Side-chain recognition between a minibinder and a bacterial RNase

The target was an RNase from the Terrabacteria group, with the sequence: MEKDLKFQNITHKKMDFDQVFDHILTFMKKDPLGNYRLMLGTDSQIHPSHTIFITGIVIQRVGKGAWACFCKKLISRKMTTLHERISYETSLTEHIASLFTEDKKNEMIDIILPHIYKGATFTMEGHIDIGSGERNRTRLYVNEMVARIESLGIEPKIKPDSIAASSYANKYTK

The starting minibinder had the sequence: MSRIEKLRSLLEKIKEYKGTAEALMYILFAAALLEGEDAENLMKAIENGDSEEGIRLVEEYIKRQ

The two are predicted to dock like this:
């Protein structure tokens, strides 16, 4: 199963997940006293005859750089139903998240564990893209998608986080 | 939605989240739609944590189209 997934970035055009995981560990080991965010998320592009899903993996050291890769999934039909598309995006994110087993999560935590008292941190996040133009229609599904991500033991991130506050601040201040 | 329209949508997201980790994910989605040196330069911007460079690169790509 994992060997059928193909990940890429510009440096590595064809990686299995074990290779992806080794890159993540290498990135974290460069500076174990860091604030790390492992972010997973899926986006889609709808075409007349097919839909392309892109699932990204980004490990970021807050305030510094990152390492990233992605994989693509092609569905041989136009996926126009909003609920189906968001549900499928979430399922792809869930699948990639499941590859980070408890043992692998422990390996990542062990890198920063000696430095926790100095402020080192690690979080693993599943990002759900509500789409700014579809915000009102997608909120009906948000609780379902959030529950699915939470059942994997990772933190759901619903974009945008503070729509009302952002919109208010964007007008102007008096 | 055409590839260019998708890139414009992603660009709006990158700008909205400029300077945050979330912007890096949107830059990654944009890089996945590009090829060659354009994709490579976006991946480098991600590696440097440089969302402003990501914005510049996507804007320049769209202008060339």
């Amino acid at each position: 199963m994992e060997k059928d997934l193909k990940f890429q970035n510009i440096t590595h055009k064809k990686m299995d997940f074990d290779q992806v995981f080794d890159h993540i560990l290498t990135f974290m080991k460069k500076d174990p006293l860091g604030n790390y965010r492992l972010m997973l998320g899926t986006d889609s592009q709808i075409h007349p005859s097919h839909t392309i899903f892109i699932t990204g993996i980004v490990i970021q050291r807050v305030g510094k750089g990152a390492w990233a890769c992605f994989c693509k999934k092609l569905i041989s039909r136009k996926m126009t139903t909003l609920h189906e598309r968001i549900s499928y995006e979430t399922s792809l994110t869930e699948h990639i998240a499941s590859l980070f087993t408890e043992d692998k999560k422990n390996e990542m935590i062990d890198i920063i564990l000696p430095h926790i008292y100095k402020g080192a941190t690690f979080t693993m996040e599943g990002h759900i893209d509500i789409g700014s133009g579809e915000r009102n229609r997608t909120r009906l599904y948000v609780n379902e998608m959030v529950a699915r991500i939470e059942s994997l033991g990772i933190e759901p991130k619903i974009k945008p986080d503070s729509i009302a506050a952002s919109s208010y601040a964007n007008k102007y201040t008096k | 939605m055409s590839r260019i329209e998708k890139l414009r949508s992603l660009l709006e997201k990158i700008k909205e989240y400029k300077g945050t980790a979330e912007a890096l994910m949107y830059i990654l989605f944009a890089a996945a739609l590009l090829e060659g040196e354009d994709a490579e330069n976006l991946m480098k911007a991600i590696e440097n944590g440089d969302s402003e460079e990501g914005i510049r690169l996507v804007e320049e790509y769209i202008k060339r189209q």

Nothing was measured in a laboratory: every structure and outcome was a computational prediction.

The first candidate carried Leu28Asp, and its predicted grip on the target loosened sharply. Leu28, in the binder's second helix, had rested against the target's strand residues Gly56, Ala68, Cys69 and Phe70. With aspartate there, the binder could not be placed reliably, probably because this nonpolar patch offered nothing to compensate for burying a charge. The starting sequence remained the working design.

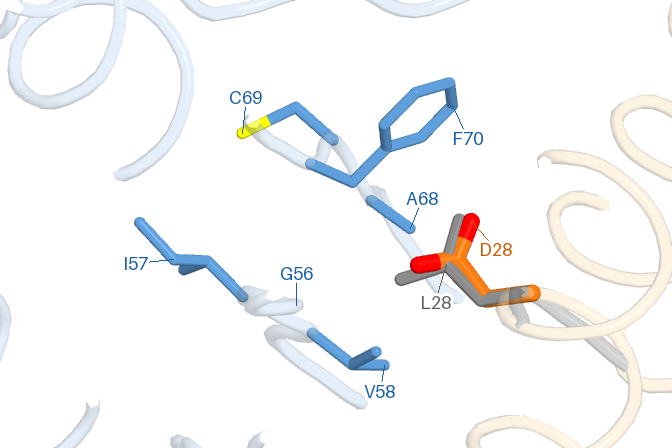
Leu28Asp overlaid on the earlier pose near target Gly56, Ala68, Cys69 and Phe70, with the old side chain gray, the new one orange and target residues blue. Here and below, any dashes link polar atoms that lie close in one sampled model; some don't hold up in repeat predictions, and the text doesn't count them.

The affinity of the Tyr26Trp/Glu47Asp candidate was estimated to be far below that of the working design, and it was set aside. Tryptophan lay against target Asp129, which the tyrosine had only grazed, and aspartate, in the third helix, kept the backbone hydrogen bond to target Ala66. Binder Met1 lost its backbone bond to target Ile46, but these small changes did not explain so large a fall.

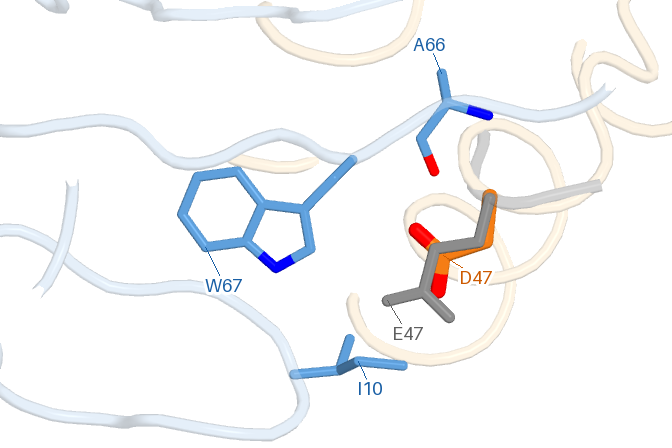
Glu47Asp beside target Ile10, Ala66 and Trp67.

The Leu28Phe candidate was dropped, as it was predicted to bind much worse. Leucine's fit against target Gly56, Ala68, Cys69 and Phe70 gave way to an uncertain binding mode. Since phenylalanine is also hydrophobic, the site appeared to select for size and shape as well.

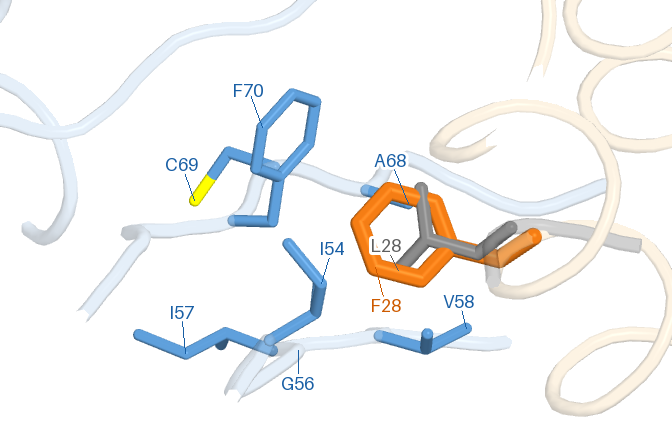
Leu28Phe among target Ile54, Gly56, Val58, Ala68 and Phe70.

For predicted binding, Leu10His was beneficial. Leucine, in the first helix, had scarcely reached target Asp43, whereas histidine formed a hydrogen bond with it, and a polar ring plausibly suited that carboxylate better than a hydrocarbon did. Elsewhere, binder Glu22 gained contact with target Lys159, and binder Met1 lost its bond to target Ile46, which suggested that this bond was dispensable. His10 entered the working design.

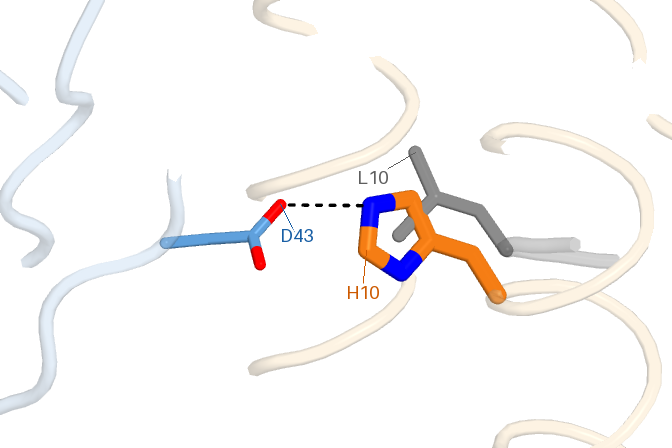
Leu10His beside target Asp43.

With Arg3Asn/Glu47Met, the modelled grip neither tightened nor loosened. Asparagine, in the first helix, made a hydrogen bond to target Gln45, which arginine had only brushed. Methionine retained the backbone bond to target Ala66 and added contact with target Ile10. The extra contacts brought no net advantage, and neither edit was kept.

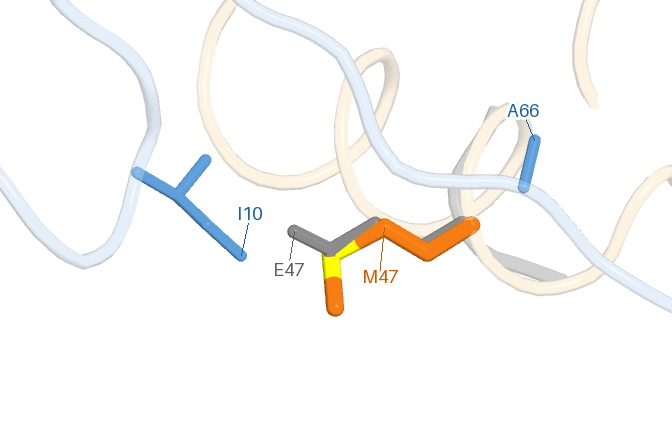
Glu47Met with target Ile10 and Ala66.

The Ala21Ser/Gly49Glu candidate had a higher estimated affinity than the working design and replaced it. In the second helix, serine preserved alanine's packing against target Arg37 and Met39 while adding hydrogen bonds to Arg37 and Gln60. Gly49, in a binder loop, had hardly met target Lys64 and Gly65. Glutamate lay along that turn of the target, hydrogen-bonding to Gln60 and to the backbone of Gly63, Lys64 and Gly65. Backbone amides in a turn can cradle a carboxylate, and the new bonds presumably outweighed the lost contact between binder Tyr17 and target Lys159. Neither edit was tested alone, so the credit belonged to the pair.

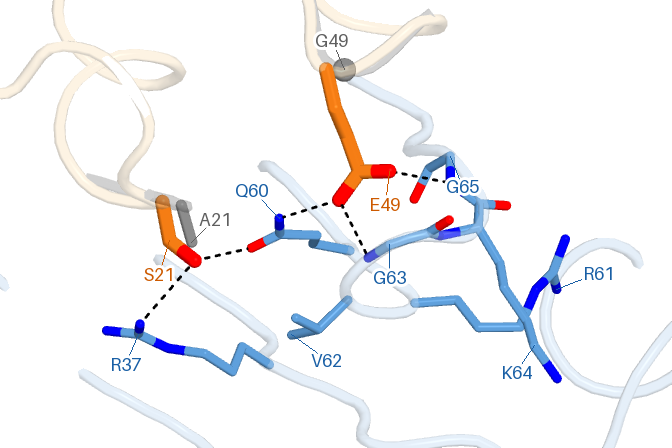
Ala21Ser/Gly49Glu with target Arg37, Gln60, Gly63, Lys64 and Gly65.

Met25Asn/Ala32Val was a candidate to discard, with far weaker binding predicted. Both sites lay in the second helix, where Met25 had covered target Met39, Gly41 and Val58, and Ala32 had nestled against target Ile54 and Phe70 while its backbone bonded to Lys72. No dependable complex emerged. Asparagine may have removed needed hydrophobic packing, valine may have crowded a tight space, or both.

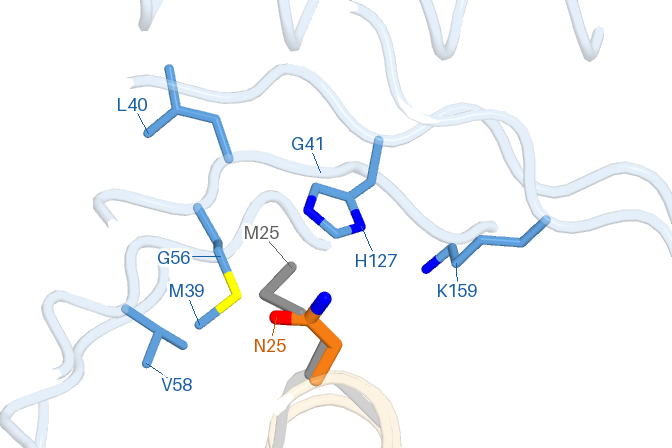
Met25Asn superimposed on the earlier pose near target Met39, Gly41 and Val58.

As far as computed binding went, Leu28Phe/Glu47Phe was severely detrimental and was not retained. Binder Leu28 had contacted target Gly56, Cys69 and Phe70, and binder Glu47 had bonded to target Ala66, but the candidate had no well-defined position. Leu28Phe alone had already been damaging and could have sufficed here, leaving the effect of Glu47Phe unknown.

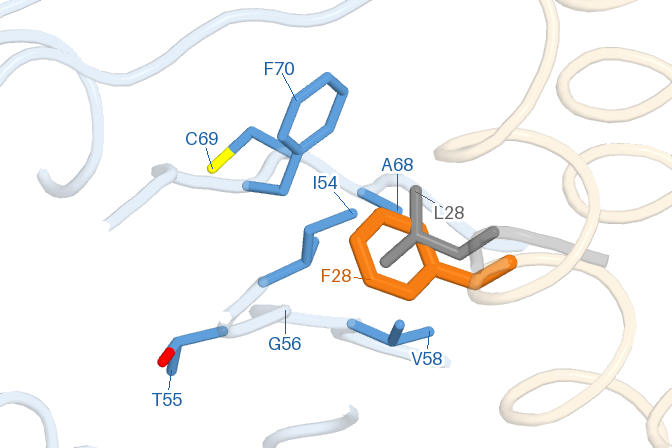
Leu28Phe with target Ile54, Gly56, Ala68, Cys69 and Phe70.

The predicted hold of Phe29Asn/Glu47Ala weakened greatly, and the working design stood. Phe29, in the second helix, had spread across target Gly41, Thr42, Asp43 and Ile54, and after the edits the docking became uncertain. Loss of that broad ring seemed the likelier cause, because alanine could in principle still make Glu47's backbone bond to target Ala66, but the two edits were not separated.

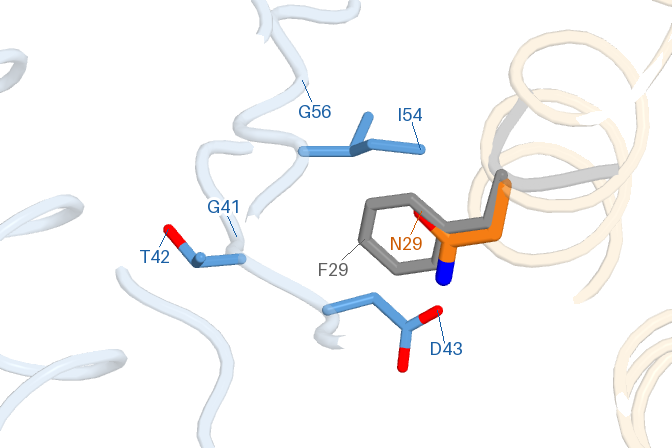
Phe29Asn laid onto the earlier pose beside target Gly41, Thr42, Asp43 and Ile54.

The affinity of Ala32Glu was estimated to be much lower than that of the working design, and the edit was rejected. Alanine's methyl group had fitted against target Ile54 and Phe70, whereas glutamate yielded no trustworthy arrangement. A long, charged side chain was probably a poor match for that hydrophobic spot, even with target Lys72 nearby.

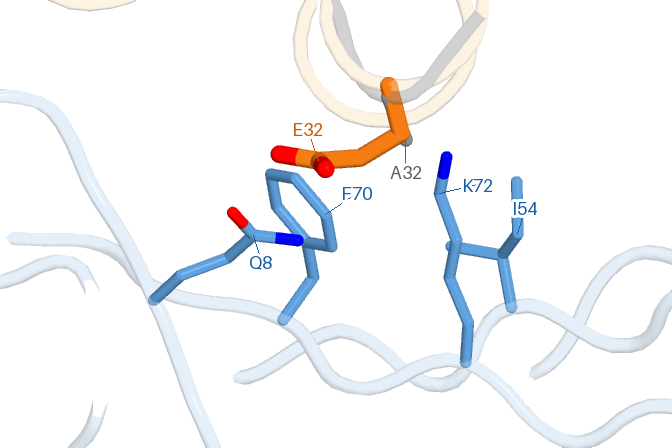
Ala32Glu overlaid on the earlier pose with target Gln8, Ile54, Phe70 and Lys72.

Lys13Asn/Glu22Lys offered no predicted gain or loss and was not adopted. In the first helix, asparagine exchanged a marginal contact with target Asp129 for a hydrogen bond to Lys159. In the second, the charge reversal removed a salt bridge to target Arg37, but lysine met target His127 and bonded to the backbone of Ile158. Binder Met25 shifted its packing, and binder Phe29 lost touch with target Ile54. Gains and losses may simply have cancelled.

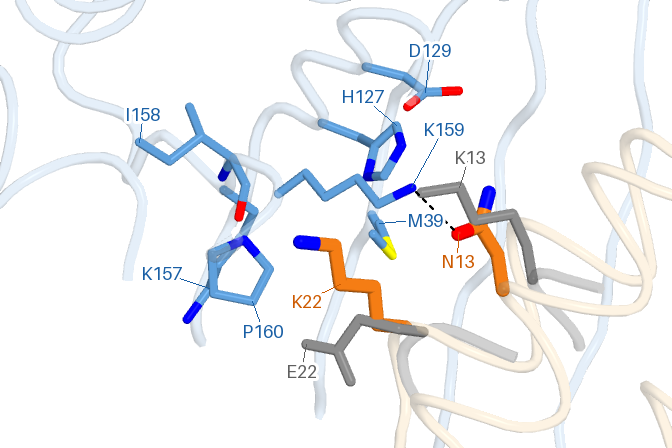
Lys13Asn/Glu22Lys near target His127, Asp129, Ile158 and Lys159.

In terms of expected binding, Ile46Gln was highly detrimental, so isoleucine stayed. This third-helix residue had only skimmed target Ala66 and Ala68, yet glutamine left the binder without a credible placement. Such slight contacts did not account for the result, although isoleucine may have supported the binder's own fold.

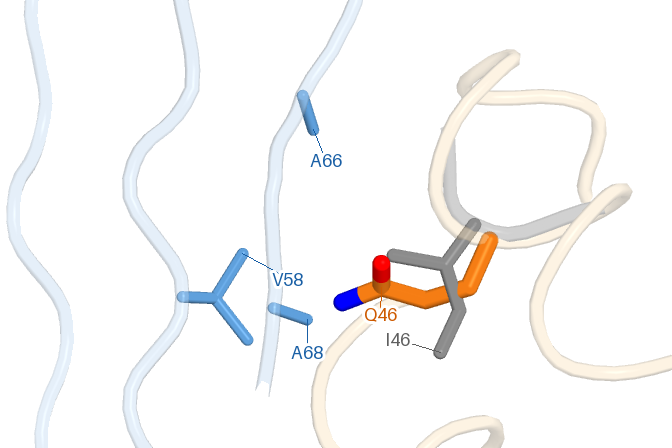
Ile46Gln superimposed on the earlier pose near target Val58, Ala66 and Ala68.

The computed grip of Tyr26Leu was essentially unchanged. Tyrosine, in the second helix, had by now come to lie against target Asp129 and Lys159, with a hydrogen bond to the former, and leucine kept only the Lys159 contact. Binder Lys6, Lys13 and Tyr17 picked up contacts with target Gln45, Gly131 and Lys159, respectively, perhaps in compensation. The working design kept Tyr26.

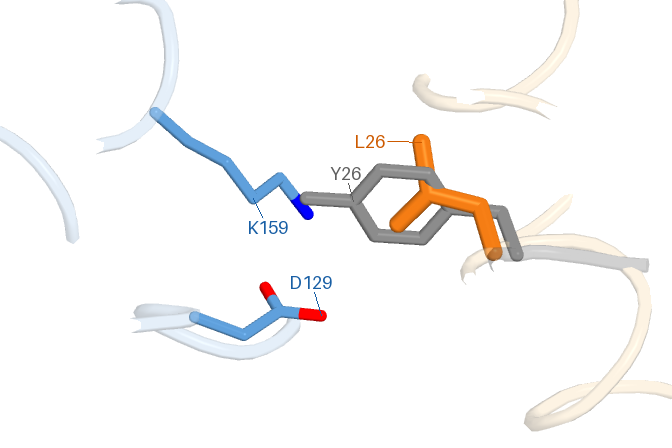
Tyr26Leu beside target Asp129 and Lys159.

The estimated affinity of Glu16Trp was close to that of the working design. Neither side chain engaged the target consistently, which probably explained why so large a change mattered so little. A salt bridge appeared between binder Lys13 and target Asp129 without evident benefit, and the edit was left out.

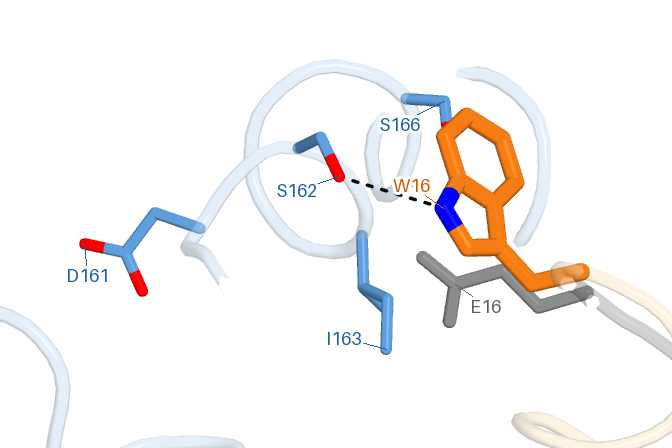
Glu16Trp with target Asp161, Ser162, Ile163 and Ser166.

The Leu28Tyr candidate was discarded, being predicted to bind far worse. Tyrosine retained leucine's contacts with target Gly56, Cys69 and Phe70, reached Ala68, and hydrogen-bonded to the backbone of Cys69 and Phe70. Binder Tyr17 also gained contact with target Pro160. However, binder Tyr26 and Ala32 lost their hydrogen bonds to target Asp129 and Lys72, and binder Met43 parted from target Asn9. The larger ring seemed to win local contacts by disturbing the wider fit.

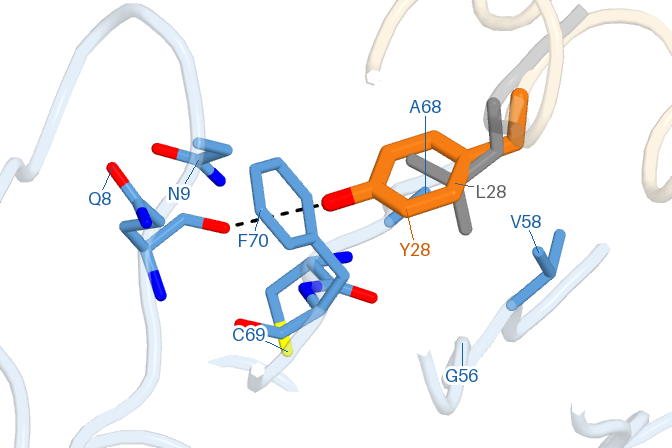
Leu28Tyr among target Asn9, Gly56, Ala68, Cys69 and Phe70.

For modelled binding, Glu47Val was detrimental, and it was not carried forward. The backbone bond to target Ala66 persisted, and binder Met25 gained contacts with target Leu40 and Gly56, so the interface gave no clear explanation. Valine favors helices less than glutamate or the tolerated methionine does, and may have unsettled the end of the third helix.

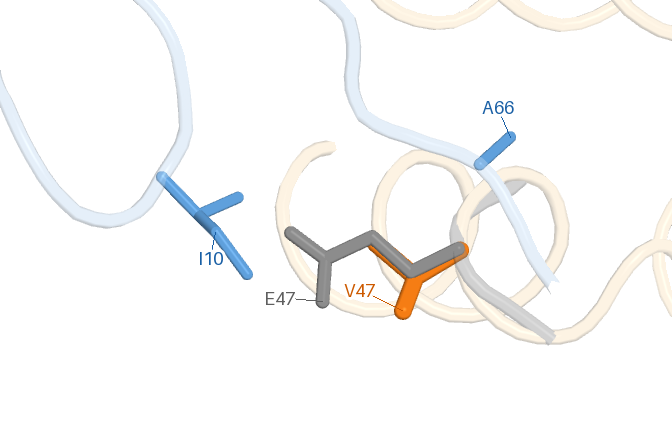
Glu47Val beside target Ile10 and Ala66.

The best design overall was Leu10His/Ala21Ser/Gly49Glu, which had a confidently modelled interface and was predicted to bind far better than the start. Its sequence was: MSRIEKLRSHLEKIKEYKGTSEALMYILFAAALLEGEDAENLMKAIENEDSEEGIRLVEEYIKRQ

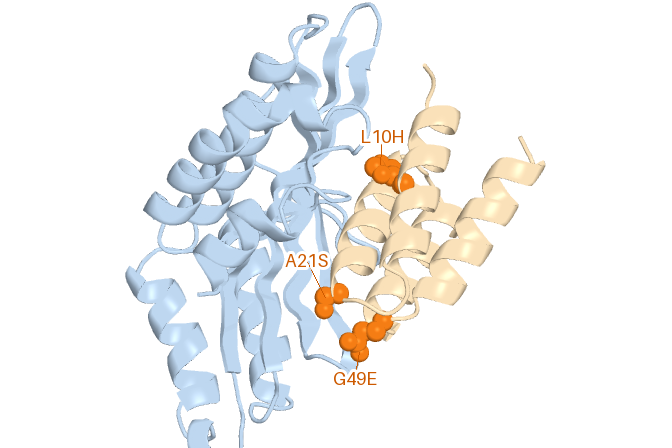
The whole final complex, with the target pale blue, the binder pale orange and the side chains of Leu10His/Ala21Ser/Gly49Glu as orange spheres.

The predictions favored a binder whose second helix laid closely fitted nonpolar side chains across the target's strands. The clearest requirement was a medium-sized aliphatic residue at binder position 28, where leucine far outperformed aspartate, phenylalanine and tyrosine. Small Ala32 suited target Ile54 and Phe70. Flexible Met25 and aromatic Phe29 also appeared to carry the interface, though the evidence for them came from paired edits. In the binder's third helix, hydrophobic Ile46 was worth preserving, and position 47, which bonded through its backbone, seemed best served by a helix-friendly residue.

Around this center, the predictions favored polar binder residues with specific partners: His10 for target Asp43, and Ser21 together with Glu49 for target Arg37, Gln60 and the backbone from Gly63 to Gly65. Binder positions 3, 13, 16, 22 and 26 accepted certain replacements without gain. The changes to avoid were acidic side chains on the hydrophobic patch, aromatic bulk at position 28, glutamine at 46 and valine at 47.